# Side-chain replacements in a minibinder against pyruvate synthase subunit PorC

The starting design was an 88-residue minibinder modelled against pyruvate synthase subunit PorC from Planctomycetota, possibly a single domain of that protein.

Target sequence: MQTTETKIAIAGFGGQGIVLAGNILARAAVLEKKNVTGMVSYGVEMRGGTANATIVISDDEIASPVVERPDAAMLLNQPSVDRFVPAIEPGGVAIINGSLASCKLDRDDLDVCCLPAGELARSLGNIRVANITALGAFVAMTEVVKMSNVVRAIEDLFGSKKPQLLAINDKALEAGAKAAAKNKA

Starting design: MKKLEKFAKDLKKELRKYNNPEEIVIHLYFKNGEKVVIEGIGSKEKLERLPEIIEKELKKIKDKEFKEKVKEVVKVVREVVEEWKKKQ

Predicted structure:
């Protein structure tokens, strides 16, 4: 019936898997027969600087690649929270990595999931999946794509080259989704 | 075509905010599963081969709507890249 563009921002430090999280989401959306435009920007001069990915997903032709006011954001560090939270659409969704950012926001209209992404990833045995725990929470809260297609997207990326990573990524998605479910209570 | 014209205009304005094209990656996915990735330009070697690479990728695209979108994106990228080159 009515189609809308879903505008997404993913931001954090370089090396936190911002691009990978965006690519997984884009692949999942294509499995659902949707158009995707993504832009990745590295605004860093030093190691450990910030990176962001903006993604537009739509059932129809995408009118603009520019994300000025995201409908939902996944924010993995404090600089990203500071930059993007003010720009989120009223009533939008924010997944915030509470391990590296404050979840006390100057907005009371957002659906916020404060996720201890670093701790969850460490408990799974690999800090590098913190972005995937955040992605799991993001998908659970926004339902912009089906979780089953996120799993398939991960299989597409890792299945033939690094099959050992499939199990931990699946567990990371589940941990994030579980954390998001508790926020509904 | 109005959506494509708006897309191209918005993209061009956004790209001009950056000083170095190597810092930008553009991903275009079409609902039929086709995709094009335009990575930052990299070295001067990549910049000089860009027209050949783009033409080859355009021939692989089957959907006419997606092909027109990719053509327009490529046109914008080339224009902005030339602007960056002149600043060097």
């Amino acid at each position: 019936m009515q189609t809308t563009e879903t505008k997404i921002a993913i931001a954090g430090f370089g090396g936190q898997g911002i691009v990978l999280a965006g690519n997984i989401l884009a692949r999942a959306a294509v499995l659902e027969k949707k158009n995707v435009t993504g832009m990745v920007s590295y605004g860093v001069e030093m190691r450990g600087g910030t990176a962001n990915a903006t993604i537009v997903i739509s059932d129809d032709e995408i009118a603009s690649p520019v994300v000025e006011r995201p409908d939902a954001a996944m924010l993995l560090n404090q600089p990203s929270v500071d930059r993007f939270v003010p720009a989120i659409e009223p009533g939008g969704v924010a997944i915030i990595n509470g391990s590296l950012a404050s979840c006390k926001l100057d907005r009371d209209d957002l659906d916020v999931c404060c996720l201890p992404a670093g701790e969850l990833a460490r408990s799974l045995g690999n800090i590098r999946v913190a972005n995937i725990t955040a992605l799991g929470a993001f998908v659970a809260m926004t339902e912009v794509v089906k979780m089953s297609n996120v799993v398939r997207a991960i299989e597409d990326l890792f299945g033939s080259k690094k099959p050992q990573l499939l199990a931990i990524n699946d567990k990371a998605l589940e941990a994030g989704a579980k954390a998001a479910a508790k926020n509904k209570a | 075509m109005k959506k494509l014209e708006k897309f191209a205009k918005d993209l061009k304005k956004e790209l001009r905010k950056y000083n170095n094209p190597e810092e930008i990656v553009i991903h275009l996915y079409f609902k039929n599963g086709e995709k094009v990735v335009i990575e930052g330009i990299g070295s001067k070697e990549k910049l000089e081969r860009l027209p050949e690479i783009i033409e080859k990728e355009l021939k692989k695209i089957k959907d006419k709507e997606f092909k027109e979108k990719v053509k327009e994106v490529v046109k914008v990228v080339r224009e902005v890249v030339e602007e960056w080159k002149k600043k060097q």

The binder's first strand paired with a target strand, forming backbone hydrogen bonds from E23, V25, H27 and Y29 to target Y42, V40, G38 and V36, respectively. Its first helix lay alongside, with F7, D10, L11 and E14 against the target loop spanning I62 to V66.

All structures and binding outcomes described here were computed, not measured. Each step was compared with the baseline, the best design up to that point.

## 1. L11I/E14L/L15A

In the first helix, L11 rested on target M39 and P65, E14 contacted V66, and L15 grazed M39. The triple replacement was predicted to bind much more weakly and was discarded. It had no reliable docked position. Reshaping the hydrophobic surface over M39 may have been responsible, although the three effects could not be separated.

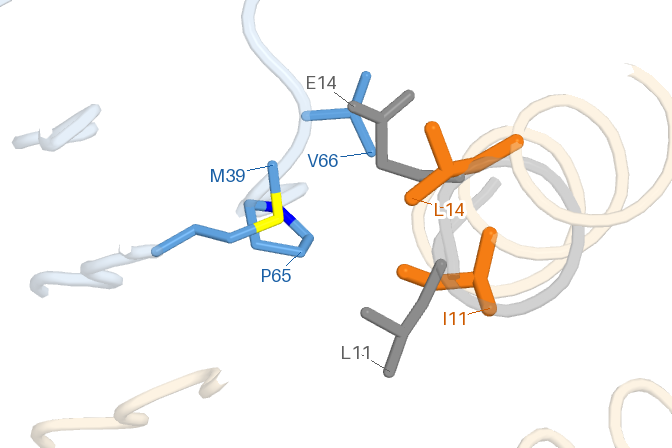
L11I and E14L near target M39, P65 and V66, with old side chains in gray, new ones in orange and target residues in blue. These views use one predicted model apiece and draw its polar contacts as dashes; only those that persist from model to model count as bonds in the text.

## 2. E23M

Strand residue E23 was hydrogen-bonded to target Y42 through the backbone. Methionine left predicted binding essentially unchanged and was not adopted. It kept the pairing and added packing against target Y42 and G43, which apparently offered little net benefit.

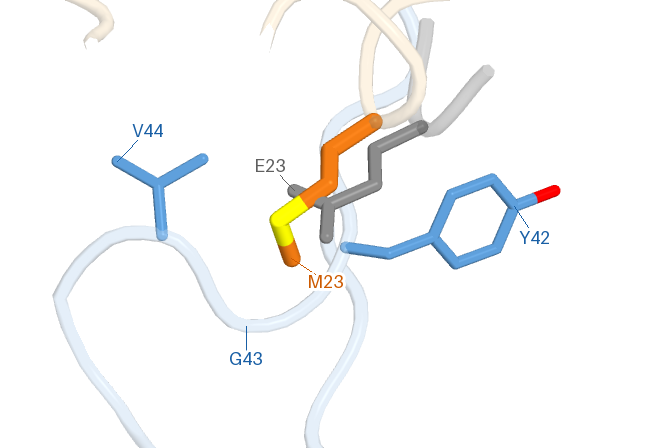
E23M beside target Y42, G43 and V44.

## 3. H27E

Midway along the strand, H27 paired with target G38 and also lay against it. The glutamate variant was predicted to bind more tightly and became the baseline. E27 retained the backbone bond but lost the packing, so its contacts did not explain the gain.

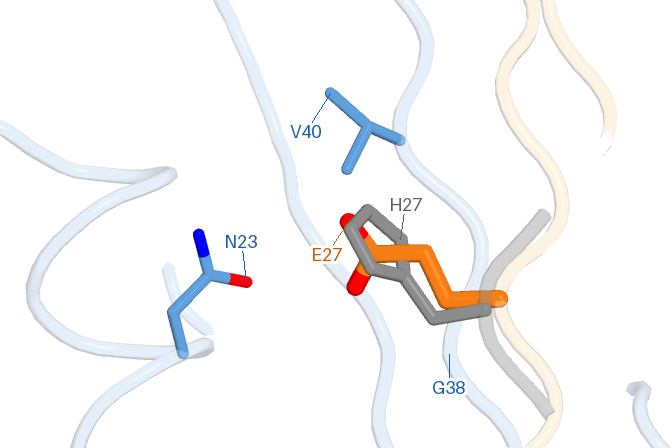
H27E with target N23, G38 and V40.

## 4. F7Y/Y18F/V25G

In the baseline, helix residue F7 contacted target I62 and P65, Y18 hydrogen-bonded to S41, and strand residue V25 paired with V40. Together, the replacements were predicted to bind more weakly and were dropped.

Y7 hydrogen-bonded to target T37 and the A63 backbone and packed broadly on the loop, while binder F30 settled against N35. However, F18 only packed on target S41, and binder Y29 lost a hydrogen bond to target N23. G25 stayed paired, but glycine may have loosened the strand. No single cause was isolated.

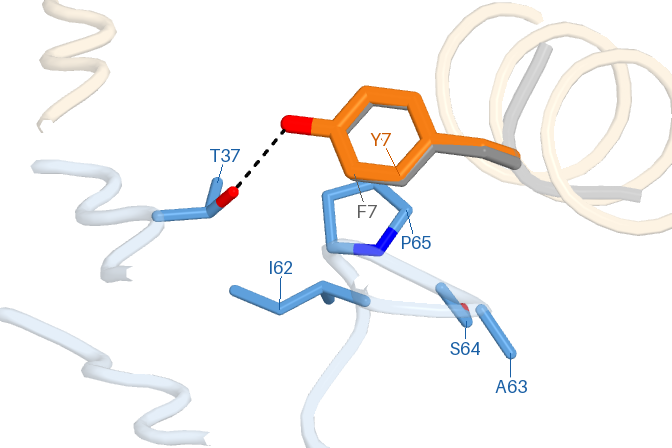
F7Y among target T37, I62, A63, S64 and P65.

## 5. L15V

Helix residue L15 made only marginal contact with target M39. With valine there, the design was predicted to bind far more weakly, and leucine was retained. No dependable complex emerged. Valine is shorter and less favorable in helices, so it may have disturbed the packing that positioned this helix.

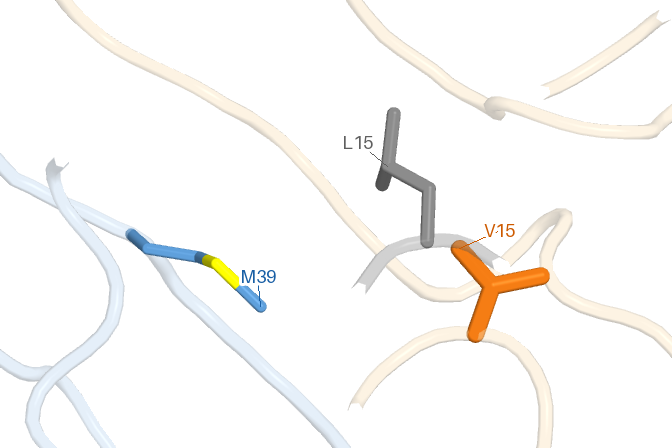
L15V next to target M39.

## 6. Y29I

Y29 paired with target V36, packed against A26, V30 and V36, and hydrogen-bonded to N23. Isoleucine was predicted to bind more weakly, leaving the baseline unchanged. I29 preserved the pairing and both valine contacts but reached neither A26 nor N23. The long aromatic side chain probably covered this helical surface better, and a new bond from binder K69 to the target I62 backbone did not compensate.

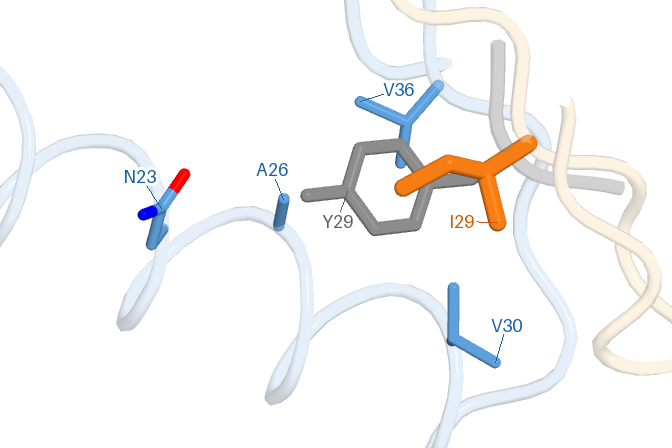
Y29I facing target N23, A26, V30 and V36.

## 7. V25L

V25 engaged target V40 through backbone hydrogen bonding. The leucine variant was predicted to bind much more weakly and was rejected. L25 kept that bond and even added packing on V40, so the contacts gave no clear reason for the loss.

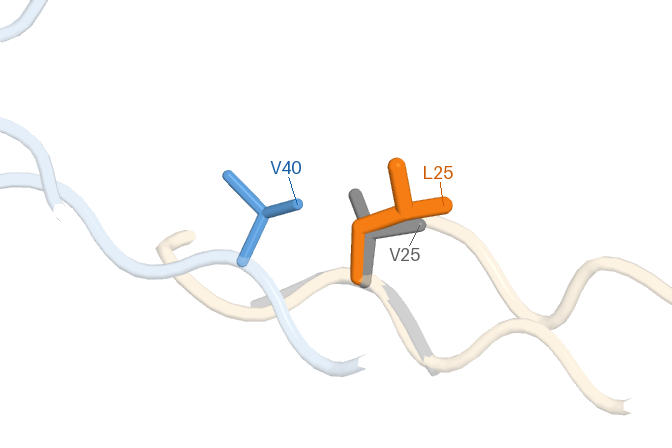
V25L opposite target V40.

## 8. K3E/F7K/E23K

K3 lay against target E61, F7 against I62 and P65, and E23 paired with Y42. This combination was predicted to bind far more weakly and was not kept. The binder docked differently, with none of the new residues holding a stable target contact. Placing a negative charge beside target E61 and a lysine on a hydrophobic patch could both have contributed.

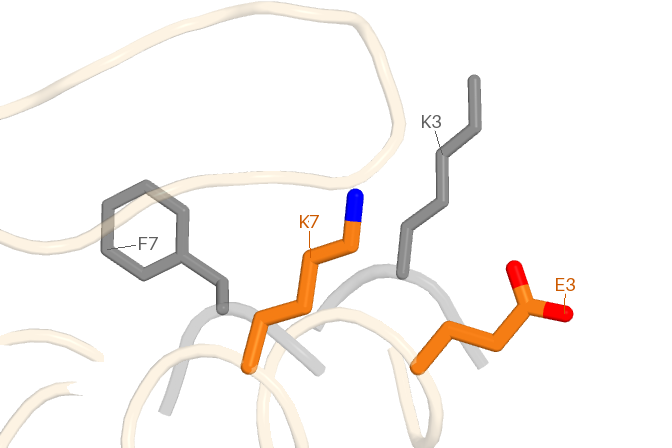
F7K and K3E in the superimposed binders, with no target residues drawn.

## 9. E23W/V25I/Y29I

These strand positions paired with target Y42, V40 and V36, and Y29 also contacted N23, A26 and V30. The variant was set aside because it was predicted to bind much more weakly. Its placement on the target was uncertain. Y29I had already been unfavorable alone, but the shares of the other replacements were unresolved.

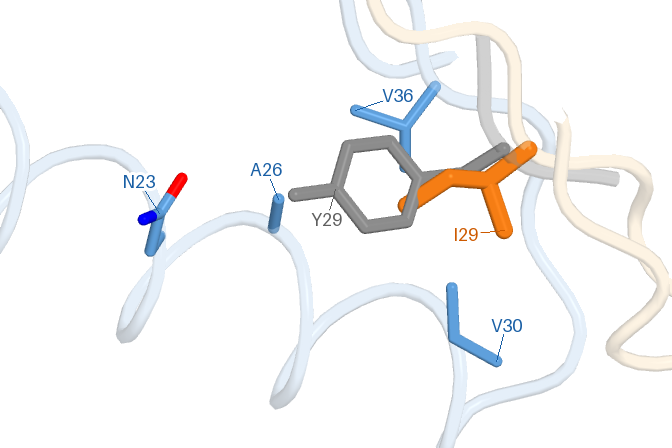
Y29I with target N23, A26, V30 and V36.

## 10. V25E

The baseline valine paired with the backbone of target V40. Glutamate was predicted to bind about equally well, and valine remained. E25 made the same bond, suggesting that this position did not require a hydrophobic side chain.

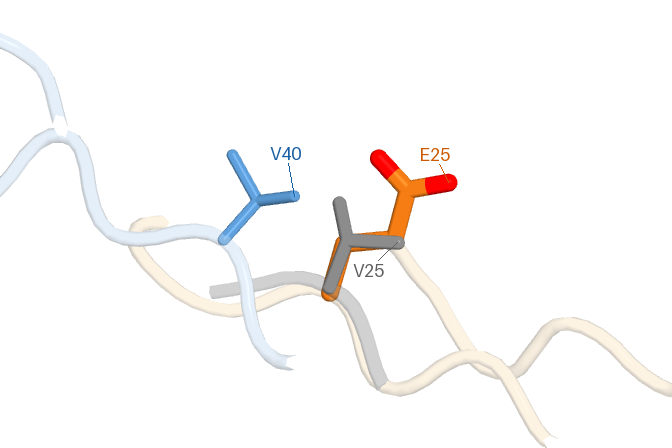
V25E beside target V40.

## 11. E23I

E23 held one end of the strand pairing, at target Y42. Predicted binding became far weaker with isoleucine, which was discarded. No convincing binding mode was obtained. Because methionine had been tolerated, branching close to the backbone seemed a likelier problem than loss of charge.

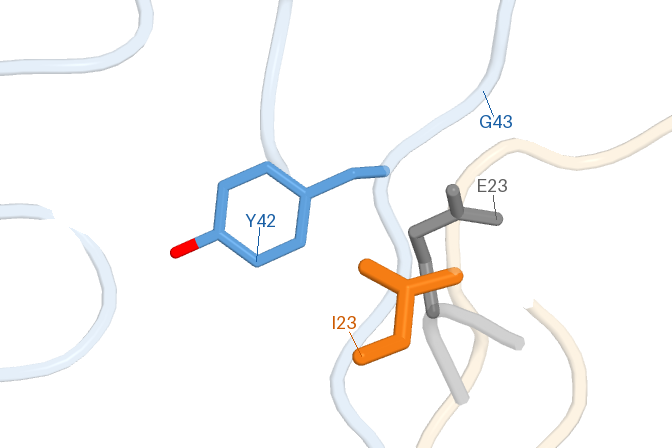
E23I near target Y42 and G43.

## 12. P21A/V25I/F30K

Loop residue P21 had no persistent target contact, V25 paired with target V40, and F30 brushed V30, K34 and N35. The triple variant was predicted to bind more tightly and was carried forward as the baseline.

A21 lightly touched target Y42, I25 kept the pairing, and K30 remained peripheral. Elsewhere, binder E22 gained a backbone bond to target Y42, while K31 and K69 bonded to the backbones of target D59 and I62, respectively. Removing proline may have let the strand pairing extend, but no replacement could be credited individually.

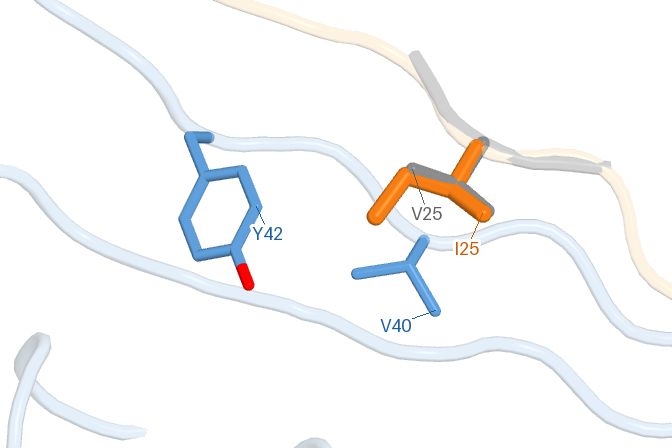
V25I with target V40 and Y42.

## 13. I54V

I54, in the second helix, had no lasting contact with the target. Valine was predicted to bind more weakly and was not adopted. It made no stable contact either, so the effect was presumably indirect, perhaps through looser packing within the binder.

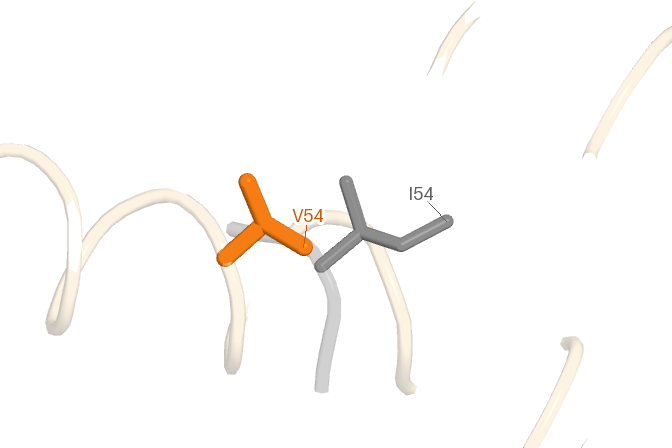
I54V, with no target residue near enough to be drawn.

## 14. E23W/I26Y/E27L

E23 and E27 paired with target Y42 and G38, while I26 skimmed G38 and M39. The resulting design was predicted to bind much more weakly, so the baseline stood. It could not be docked with confidence. Two large aromatic residues may have crowded the strand, and the previously favorable E27 was also lost.

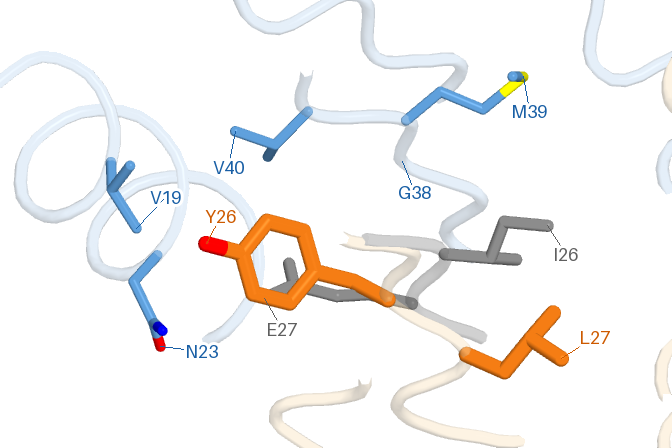
I26Y and E27L overlaid on the baseline complex, with target V19, N23, G38, M39 and V40.

## 15. E23Y/I25V/K31R

E23 and I25 paired with target Y42 and V40. Loop residue K31 lay along target K33, K34 and N35 and hydrogen-bonded to N35 and the D59 backbone. This variant was predicted to bind far more weakly and was dropped. Yet the pairing persisted, Y23 packed on target Y42, and R31 added a bond to the target K33 backbone. These contacts did not account for the decline.

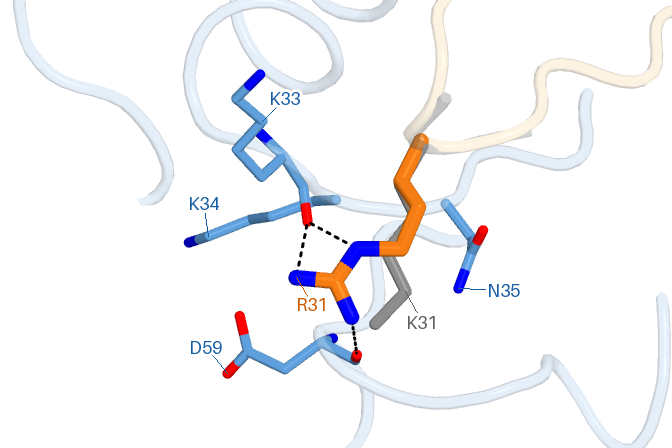
K31R among target K33, K34, N35 and D59.

## 16. L11F/Y29M/K69G

L11 rested on target M39 and P65, and Y29 on A26, V30 and V36. K69, in the third helix, bonded to the target I62 backbone. Much weaker binding was predicted, and the replacements were rejected. No reliable arrangement was found. Crowding at position 11, loss of the tyrosine ring and a helix-destabilizing glycine were all plausible contributors.

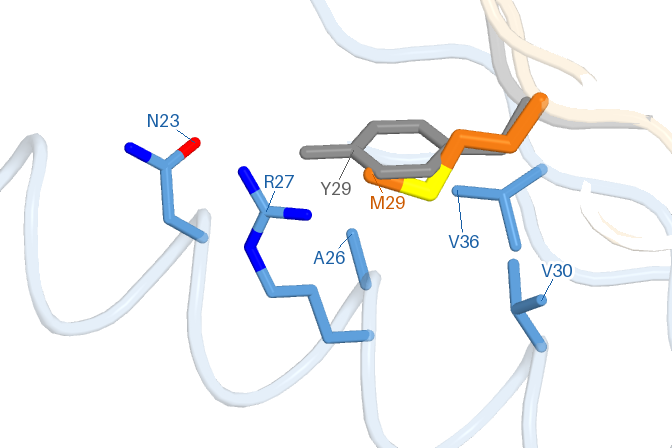
Y29M facing target N23, A26, R27, V30 and V36.

## Final design and target preferences

The best design was P21A/V25I/H27E/F30K, from steps 3 and 12. It had a confidently modelled interface and was predicted to bind much more tightly than the starting design.

Final design: MKKLEKFAKDLKKELRKYNNAEEIIIELYKKNGEKVVIEGIGSKEKLERLPEIIEKELKKIKDKEFKEKVKEVVKVVREVVEEWKKKQ

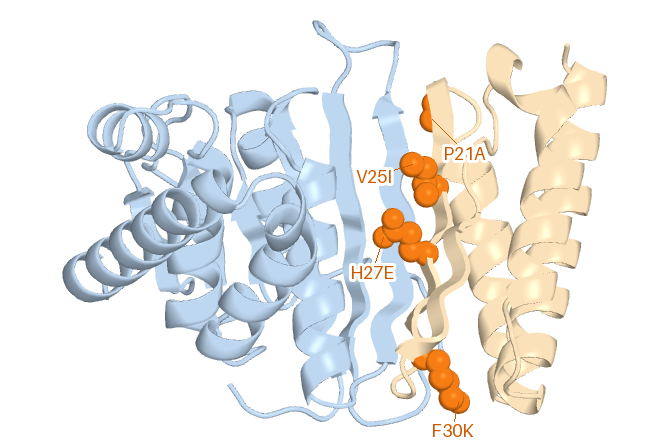
The final complex, with the target in pale blue, the binder in pale orange and side chains differing from the start as orange spheres.

The predictions favored a binder strand paired with target V36 to Y42 through the backbones of positions 22, 23, 25, 27 and 29. Tyrosine was preferred at 29, covering target A26, V30 and V36, and glutamate at 27. Position 23 accepted glutamate or methionine, whereas isoleucine was unfavorable, as was every combination placing an aromatic residue or lysine there. Position 25 accommodated valine, glutamate or, in combination, isoleucine, but not leucine.

Beside the strand, the favored design placed hydrophobic F7, L11 and L15 over target M39 and the I62 to P65 loop. Polar contacts came from D10 to target S64 and from K31 and K69 to the target backbone. The predictions argued against shortening binder L15 or I54 to valine, despite their limited or absent target contact, and against assuming that extra contacts alone would tighten binding.